Interviewer: The target is a bacterial DUF2480 family protein: METIHLDDFLVDGAIREKNFRQKISEIDWKQYQNKRVLIRGCSEAIVPTWAYLMITSNLAIYVSRIYFGELKSAVKIFTNNSI

The starting antibody Fv, numbered sequentially along each chain, is: VH: EVQLVESGGGLVQPGGSLRLSCAASGFTLRRYYMNWVRQAPGKGLEWVGEINSGDLTVTTHYAESVKGRFTISRDDSKNSLYLQMNSLKTEDTAVYYCARLSEGTPGEGDGYNAFDPWGQGTTVTVSS VL: DIVMTQTPLSLSVTPGQPASISCKSSQSLLDNNEDYVLNWVLQKPGQSPQRLIYEASNRASGVPDRFSGSGSGTDFTLKISRVEAEDVGVYYCMQVKGHNTFGQGTKLEIK

Here is the predicted structure of the unmutated complex.
């Protein structure tokens, strides 16, 4: 399983739309092909709902499963039924 | 390089107290579940306790043998993990390791749901 | 707590021969993420423990391919296809589903 931590998208302690969109566009999402992915929120900042939606929509094309939360208490939020 | 270094071990009398430290480098400690594991002389590994990842609500879990006597905490500003040991007994004599519960990180070669890295250990001796 | 039981507790092997270690858990190690959260750890003489196998069957980075893990549910096995002198040490299975508990350890020695 791979982890995406929203703290890695912070600019000056916040999720900023312009910077976030740029970082999203630079990710090679194909690296997640058929993988399971855990999405971790920020510990120091409020993550806007649209940021989670953008991550999820890009992952859903490639992944087998998406989970959200802390490693031992994560919730499954997406299953790729095409497999 | 990711690394954990324990310190604070020593000789203490039964009923005494000791505080162990575990300094992390090369990663952000609060992102991960962190663990203490001990090994008594000539014995196997015994889990001591765990502190959760994240910063919203701190949750700790302990082995029954230490519950109520030991407390795990962390200091994010120092990127360090602590084990406060109170009411020490001779059976607490051991080498104490800290260990990170790894999460998969793209491109870093990390495993998943495994202890990595381990520290080198610090020795605690509880003796009269 | 989940009890982890290893067999054998001691193993003496001629170099080049295979070795096999069994680990049984008191309950299923399938977690909420649909993974078997069973690990194998090696402690070489005088060293800290080190990761060998994670999630029952995945070799950690740098672990030789002569090591393999298998199993599901409550029954797990570590195999070494050809034992080498550097493989000496104590092998532990451990689980990270609940309170993280270890097996008793299996001491591997060379004949």
């Amino acid at each position: 399983m791979e982890t995406i931590h929203l703290d890695d998208f912070l600019v000056d302690g916040a999720i900023r739309e312009k910077n976030f969109r740029q970082k999203i566009s630079e990710i090679d999402w194909k690296q997640y092909q058929n993988k399971r992915v855990l999405i971790r929120g920020c510990s120091e900042a409020i993550v806007p709902t649209w940021a989670y939606l953008m991550i999820t929509s890009n992952l859903a094309i490639y992944v087998s499963r998406i989970y959200f939360g802390e490693l031992k208490s994560a919730v499954k939020i997406f299953t790729n039924n095409s497999i | 390089e990711v690394q954990l270094v324990e310190s604070g071990g020593g000789l203490v009398q039964p009923g005494g107290s000791l505080r162990l430290s575990c300094a992390a480098s090369g990663f952000t400690l609060r992102r991960y579940y962190m663990n203490w594991v001990r090994q008594a002389p000539g014995k196997g590994l015994e889990w001591v306790g765990e502190i959760n990842s994240g910063d919203l609500t701190v949750t700790t879990h302990y082995a029954e043998s230490v519950k109520g006597r030991f407390t795990i905490s962390r200091d994010d500003s120092k990127n360090s993990l602590y084990l406060q040991m109170n009411s020490l007994k001779t059976e607490d004599t051991a080498v104490y390791y800290c260990a990170r519960l790894s999460e998969g990180t793209p491109g870093e070669g990390d495993g998943y749901n495994a202890f990595d890295p381990w520290g080198q250990g610090t020795t605690v001796t509880v003796s009269s | 707590d989940i009890v982890m039981t290893q067999t054998p507790l001691s193993l003496s092997v001629t170099p080049g021969q295979p070795a096999s270690i069994s680990c049984k858990s008191s309950q299923s190690l399938l977690d909420n993420n649909e993974d078997y959260v069973l690990n194998w750890v090696l402690q070489k003489p005088g060293q800290s423990p080190q990761r060998l196998i994670y999630e029952a069957s995945n070799r950690a980075s740098g672990v030789p391919d002569r090591f393999s893990g298998s199993g599901s549910g409550t029954d797990f096995t570590l195999k070494i296809s050809r034992v080498e002198a550097e493989d000496v040490g104590v092998y532990y299975c451990m689980q990270v589903k609940g309170h993280n508990t270890f097996g008793q350890g299996t001491k591997l020695e060379i004949k």

What does the site look like?

Designer: It spans target strands and loops. Heavy-chain residues surround target E70, L71 and K72 and pair with target D7, D8, R40 and E44. Light-chain carboxylates meet target R36, R65 and K76. All structures here are modelled, and all binding effects are predicted from them rather than measured.

Interviewer: We begin with heavy-chain R31T/L101H. R31 lies against target H5 and pairs with target D8, while L101 touches target L71. Which way does predicted affinity shift?

Designer: Downward; affinity likely drops, so the starting design remains our template. The variant cannot be placed reliably, leaving the lost charge pair as only a possible cause.

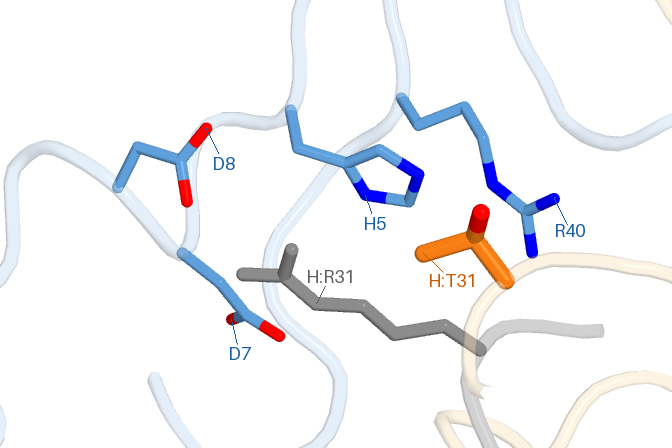
Heavy-chain R31T, with the old side chain gray, the new one orange, and target H5, D7, D8 and R40 blue. Each close-up shows one of several predicted models, with close polar atoms joined by dashes; some don't hold up in repeat predictions, and the text doesn't count them.

Interviewer: Next is heavy-chain Y33S/G54Q. Y33 covers target E70, L71 and K72; G54 has no steady partner. What is the predicted binding consequence?

Designer: None. The two rank about level, and the template stays. S33 only grazes target R40, but Q54 hydrogen-bonds to target R40 and the E70 backbone, perhaps offsetting the missing ring.

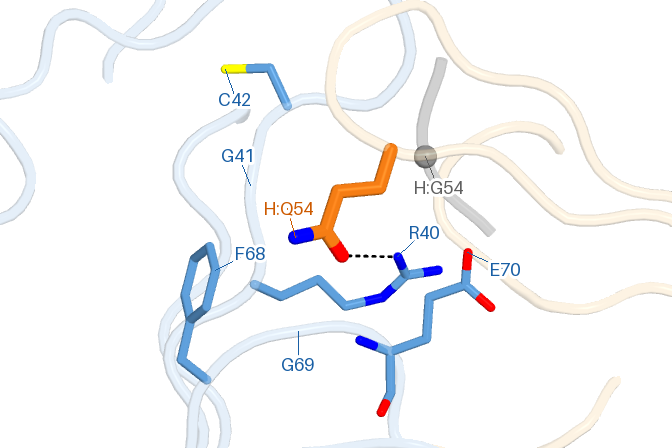
Heavy-chain G54Q near target R40, G41, G69 and E70, with the old binder laid onto the new pose.

Interviewer: Heavy-chain E50 pairs with target K72, heavy-chain D55 touches target S43, and the light-chain G98 backbone bonds to that same lysine. Is binding lost with heavy-chain E50F/D55F plus light-chain G98Y?

Designer: Yes, predicted binding declines, and the template stays. No dependable pose emerges, though removing a countercharge and adding bulky rings around target K72 could be costly.

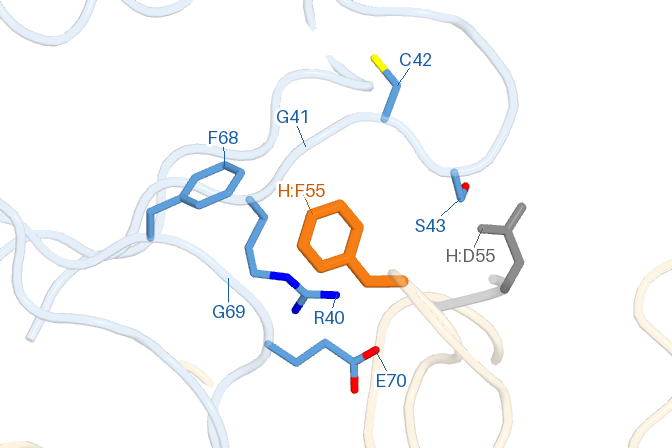
Heavy-chain D55F laid onto the earlier pose, near target R40, S43 and E70.

Interviewer: Heavy-chain T105I comes with light-chain E55D. The old residues just brush target E2 and R36, respectively. Where does affinity go?

Designer: Downward, by prediction, so neither is kept. The variant's placement is uncertain, and such faint contacts don't explain the decline.

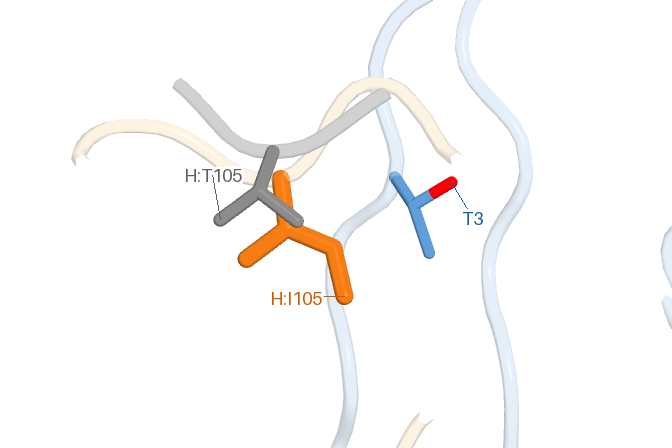
Heavy-chain T105I beside target T3.

Interviewer: Now heavy-chain D55T/E103L plus light-chain E55W. D55 touches target S43, E103 pairs with target R40 and meets target L71, and E55 grazes target R36. A verdict on the expected effect?

Designer: Decline. The template stays. There is no trustworthy pose, but leucine cannot replace glutamate's salt bridge to target R40, which may contribute.

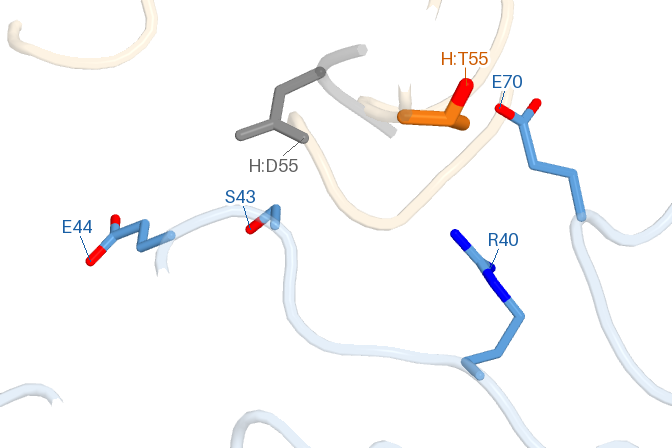
Heavy-chain D55T laid onto the earlier pose, near target R40, S43, E44 and E70.

Interviewer: Heavy-chain L56 has no stable contact, and heavy-chain N113 rests on target L71. Is binding lost with L56G/N113Y?

Designer: No, it's predicted to be gained, and this becomes the template. Y113 still meets target L71, heavy-chain D55 now touches target E70, and heavy-chain Y112 hydrogen-bonds to target T3. The ring may cover leucine better, or glycine may let its loop settle; the mutations aren't separated.

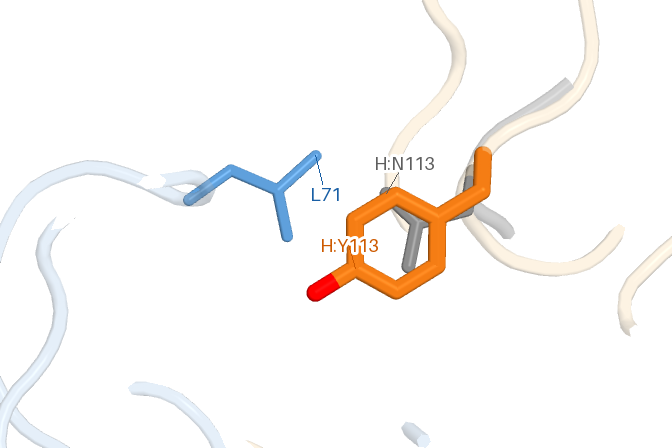
Heavy-chain N113Y beside target L71.

Interviewer: Take heavy-chain R31I/D55G. R31 contacts target H5, D8 and R40; D55 now pairs with target R40 and touches target E70. Which direction for affinity?

Designer: Sharply downward in the prediction, so we keep the template. No clear pose results, but both mutations remove salt-bridging side chains, a plausible cost.

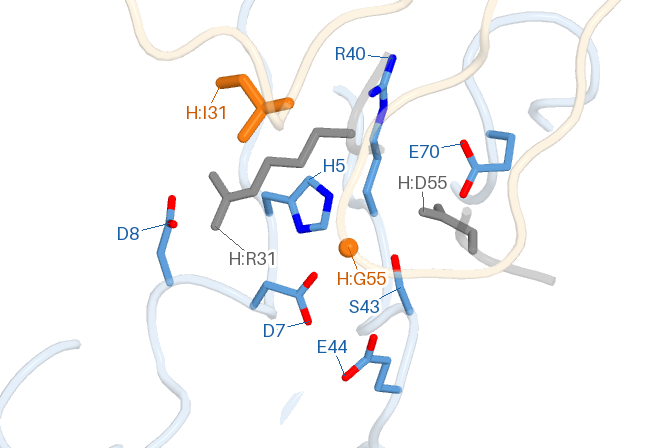
Heavy-chain R31I/D55G with target H5, D8, R40 and E70.

Interviewer: Heavy-chain E50D and light-chain G98L both alter residues that hold target K72. Your prediction for binding?

Designer: Decline. It's large, and neither carries forward. Without a reliable pose, I can only suggest that aspartate falls short of the lysine or that leucine crowds it.

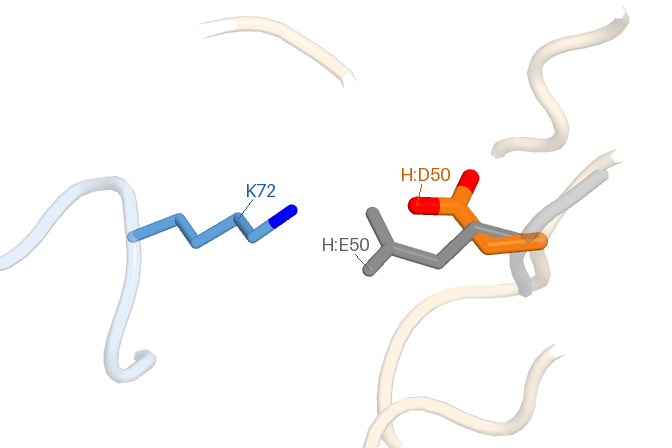
Heavy-chain E50D beside target K72.

Interviewer: Heavy-chain G104 bonds backbone to backbone with target T3, and heavy-chain P106 leans on target Y32. Is binding lost with G104N/P106A?

Designer: No, predicted binding improves, giving a new template. N104 keeps the backbone bond, and both it and heavy-chain Y112 gain hydrogen bonds to the target M1 backbone. A106 only skims the surface. A closer fit to the target's N-terminus may explain the pair's gain.

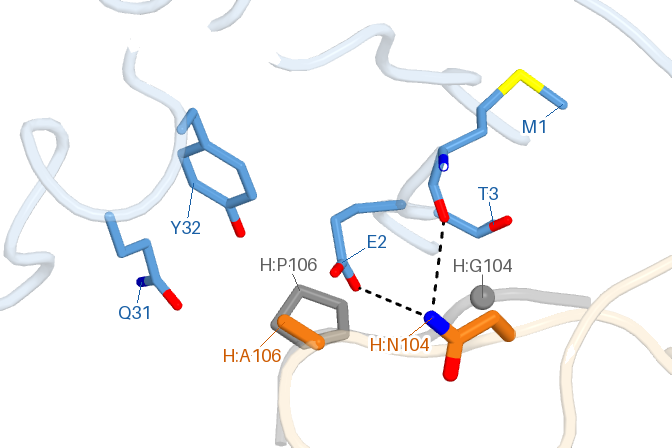
Heavy-chain G104N/P106A with target M1, E2, T3, Q31 and Y32.

Interviewer: Next, heavy-chain D55S/Y112G. D55 contacts target R40 and E70; Y112 spans target M1, E2, T3 and L71. How does affinity move?

Designer: Downward, as modelled, so the template stands. S55 hydrogen-bonds to target E70, while G112 has no lasting contact. Losing tyrosine's packing and hydrogen bonds seems the likelier cause, though it isn't isolated.

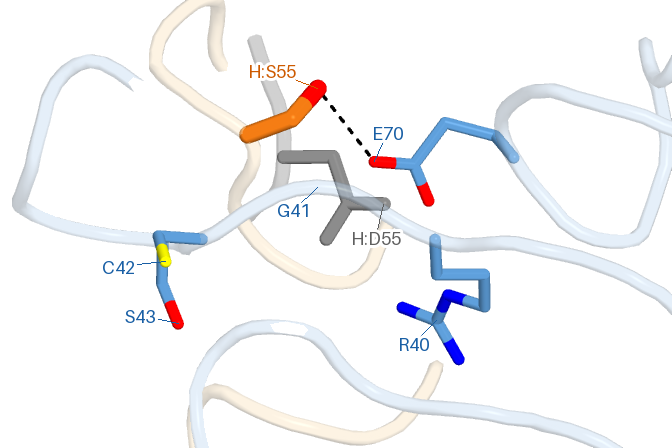
Heavy-chain D55S near target R40, S43 and E70.

Interviewer: In heavy-chain G54Q/Y113M, the glycine grazes target S43 and the tyrosine touches target L71. A verdict on the computed change in binding?

Designer: None. It's roughly a tie, and the template stays. Q54 bonds to the target G69 backbone, and M113 lies against target L71 and K72. Heavy-chain Y33 loses some contacts, possibly cancelling those gains.

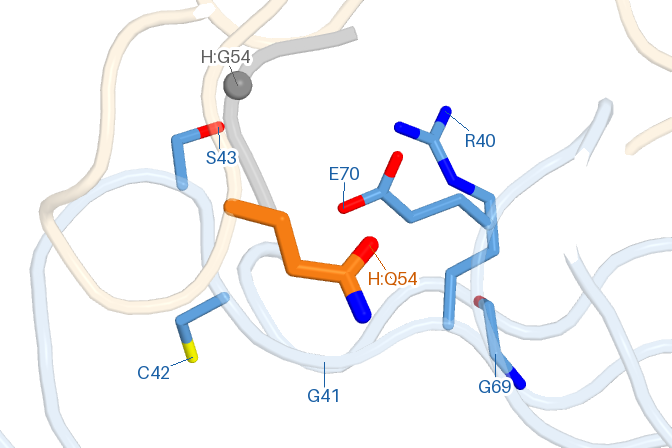
Heavy-chain G54Q near target S43, G69 and E70.

Interviewer: Heavy-chain R31 contacts target H5, D8 and R40, heavy-chain Y113 meets target L71, and light-chain N100 bonds to target K72. Is binding lost with heavy-chain R31Y/Y113M plus light-chain N100Q?

Designer: Yes, predicted binding falls steeply, so none is kept. M113 and Q100 retain those partners, while Y31 rests on target D7 without the bridge to target D8. Methionine was tolerated in the previous round, which points toward the lost arginine without clearing Q100.

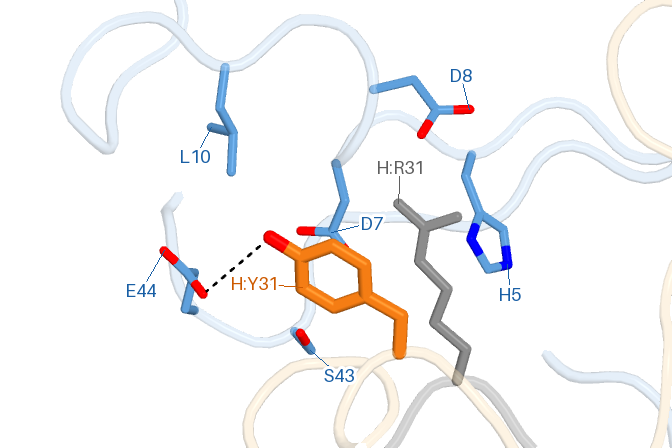
Heavy-chain R31Y near target H5, D7 and D8.

Interviewer: Consider heavy-chain N104R with light-chain E55W. N104 bonds to target M1 and T3; E55 brushes target R36. Which way for affinity?

Designer: Far downward, by prediction, leaving the template unchanged. Both replacements are bulky, but with no credible pose the contacts can't settle the cause.

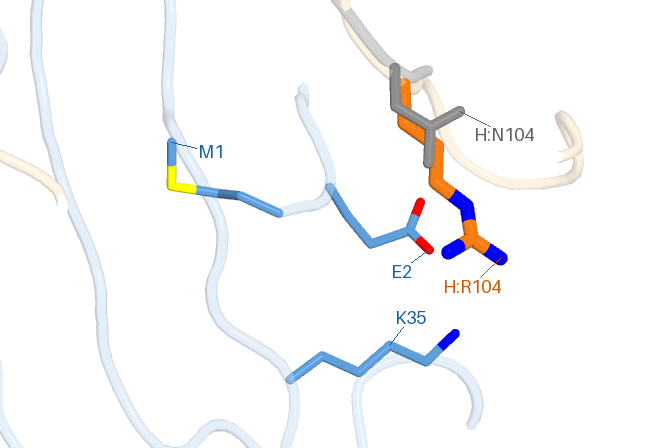
Heavy-chain N104R near target M1, E2 and K35.

Interviewer: Heavy-chain R31L/D55E changes the salt-bridge partners of target D8 and R40, respectively. The expected binding consequence?

Designer: Decline. We keep the template. E55 preserves its bridge and adds a bond to the target G41 backbone, but L31 retains only a backbone bond to target R40. That again suggests arginine matters beside target H5 and D8.

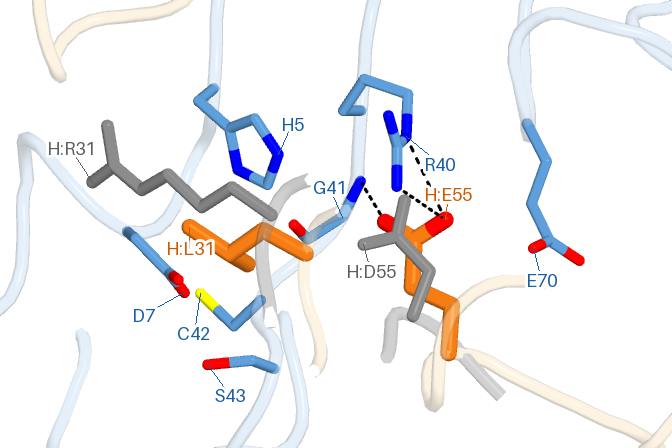
Heavy-chain R31L/D55E with target H5, D7, R40, G41 and E70.

Interviewer: Heavy-chain D55 contacts target R40 and E70, heavy-chain S102 grazes target L71, and heavy-chain G109 has no regular partner. Is binding lost with D55N/S102T/G109K?

Designer: No, a gain is predicted, and all three enter the template. N55 trades the salt bridge for backbone bonds with target C42 and S43, while T102 and K109 add no contacts. A neutral amide may sit better near target E44 and E70, although the other mutations could help indirectly.

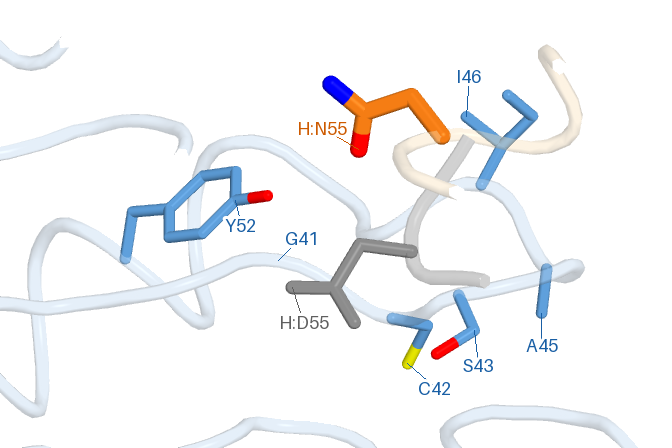
Heavy-chain D55N near target G41, C42 and S43, with the old binder laid onto the new pose.

Interviewer: Now heavy-chain R30S with light-chain N33D. R30 touches target S43 and bonds to it through its backbone; N33 contacts target M1, R36, Y67 and L71. Where does affinity shift?

Designer: Upward; predicted affinity rises, and this becomes the template. S30 keeps the backbone bond, while D33 has no steady contact. Light-chain N32 now meets target Y67, and heavy-chain L101 meets target K72. The loops may settle better, but the contacts don't clearly explain the gain.

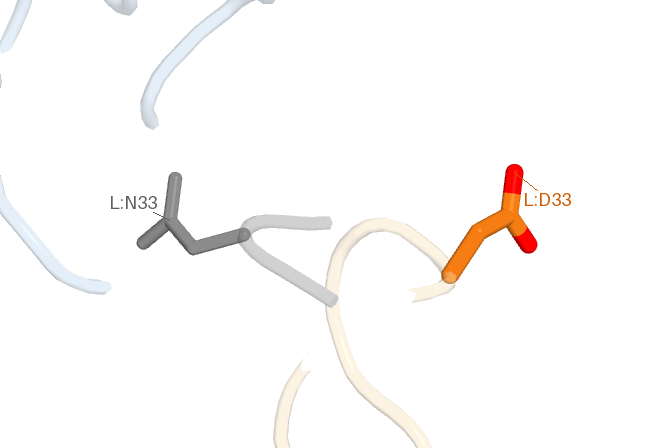
Light-chain N33D, with the old binder laid onto the new pose and no target residue close enough to draw.

Interviewer: In heavy-chain L101E/N104T, the leucine rests on target K72, and the asparagine now only skims target M1, E2 and T3. A verdict on predicted binding?

Designer: Decline. It's a large one, so the template holds. E101 forms a salt bridge with target K72, and T104 bonds to the target T3 backbone. Burying another carboxylate by a lysine already paired with heavy-chain E50 may cost more than it returns, though threonine could share the blame.

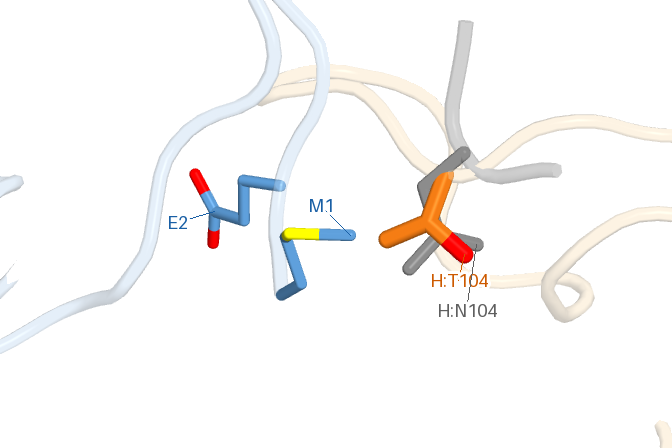
Heavy-chain N104T beside target M1 and E2.

Interviewer: Heavy-chain Y33 covers target E70, L71 and K72, and heavy-chain N55 bonds to the target C42 backbone. Is binding lost with Y33T/N55G?

Designer: Yes, computed binding declines, and neither is kept. G55 preserves the backbone bond, but T33 merely brushes target R40. Losing the ring may hurt here because, unlike with heavy-chain Y33S earlier, there is no Q54 to compensate.

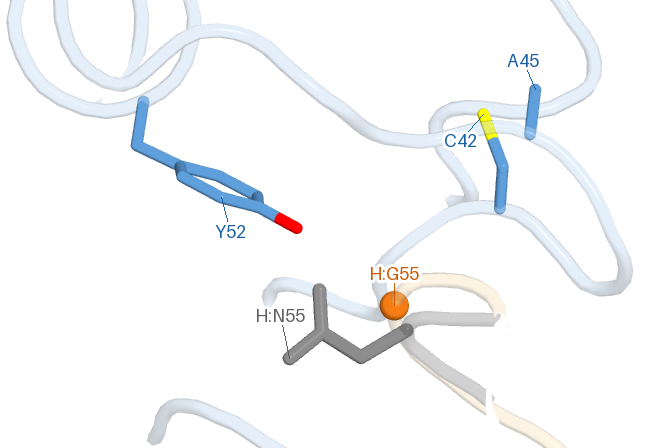
Heavy-chain N55G near target C42, A45 and Y52.

Interviewer: Which design comes out best overall?

Designer: The one carrying heavy-chain R30S/D55N/L56G/S102T/G104N/P106A/G109K/N113Y and light-chain N33D. It is predicted to bind far better than the start, with moderate confidence in its interface. Its sequence is: VH: EVQLVESGGGLVQPGGSLRLSCAASGFTLSRYYMNWVRQAPGKGLEWVGEINSGNGTVTTHYAESVKGRFTISRDDSKNSLYLQMNSLKTEDTAVYYCARLTENTAGEKDGYYAFDPWGQGTTVTVSS VL: DIVMTQTPLSLSVTPGQPASISCKSSQSLLDNDEDYVLNWVLQKPGQSPQRLIYEASNRASGVPDRFSGSGSGTDFTLKISRVEAEDVGVYYCMQVKGHNTFGQGTKLEIK

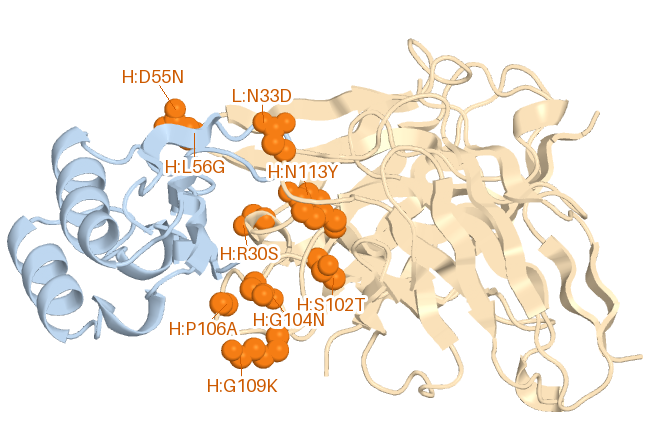
The final complex, with the target pale blue, the binder pale orange, and side chains that differ from the start as orange spheres.

Interviewer: So what does this target want from a binder?

Designer: The predictions favor hydrophobic cover flanked by matched charges. Heavy-chain Y33, Y112 and Y113 surround target L71, with Y112 also hydrogen-bonding to the target's N-terminus; methionine appears tolerable at 113. Target K72 takes a carboxylate from heavy-chain E50, nonpolar contact from heavy-chain L101, and hydrogen bonds from light-chain N100 and the backbones of light-chain V96 and G98.

Around that core, they favor heavy-chain R31 against target D8, heavy-chain E103 against target R40, and light-chain E34 and D35 at the basic patch of target R36 and R65. Neutral heavy-chain S30 and N55 suit backbone bonding to target S43 and C42.

Because mutations come in groups, the warnings are inferences. The predictions disfavor replacing heavy-chain R31 or E50, stripping the tyrosines without compensation, putting an acid at heavy-chain 101, swapping heavy-chain N104 for arginine or threonine, and adding bulk at light-chain 55 or 98.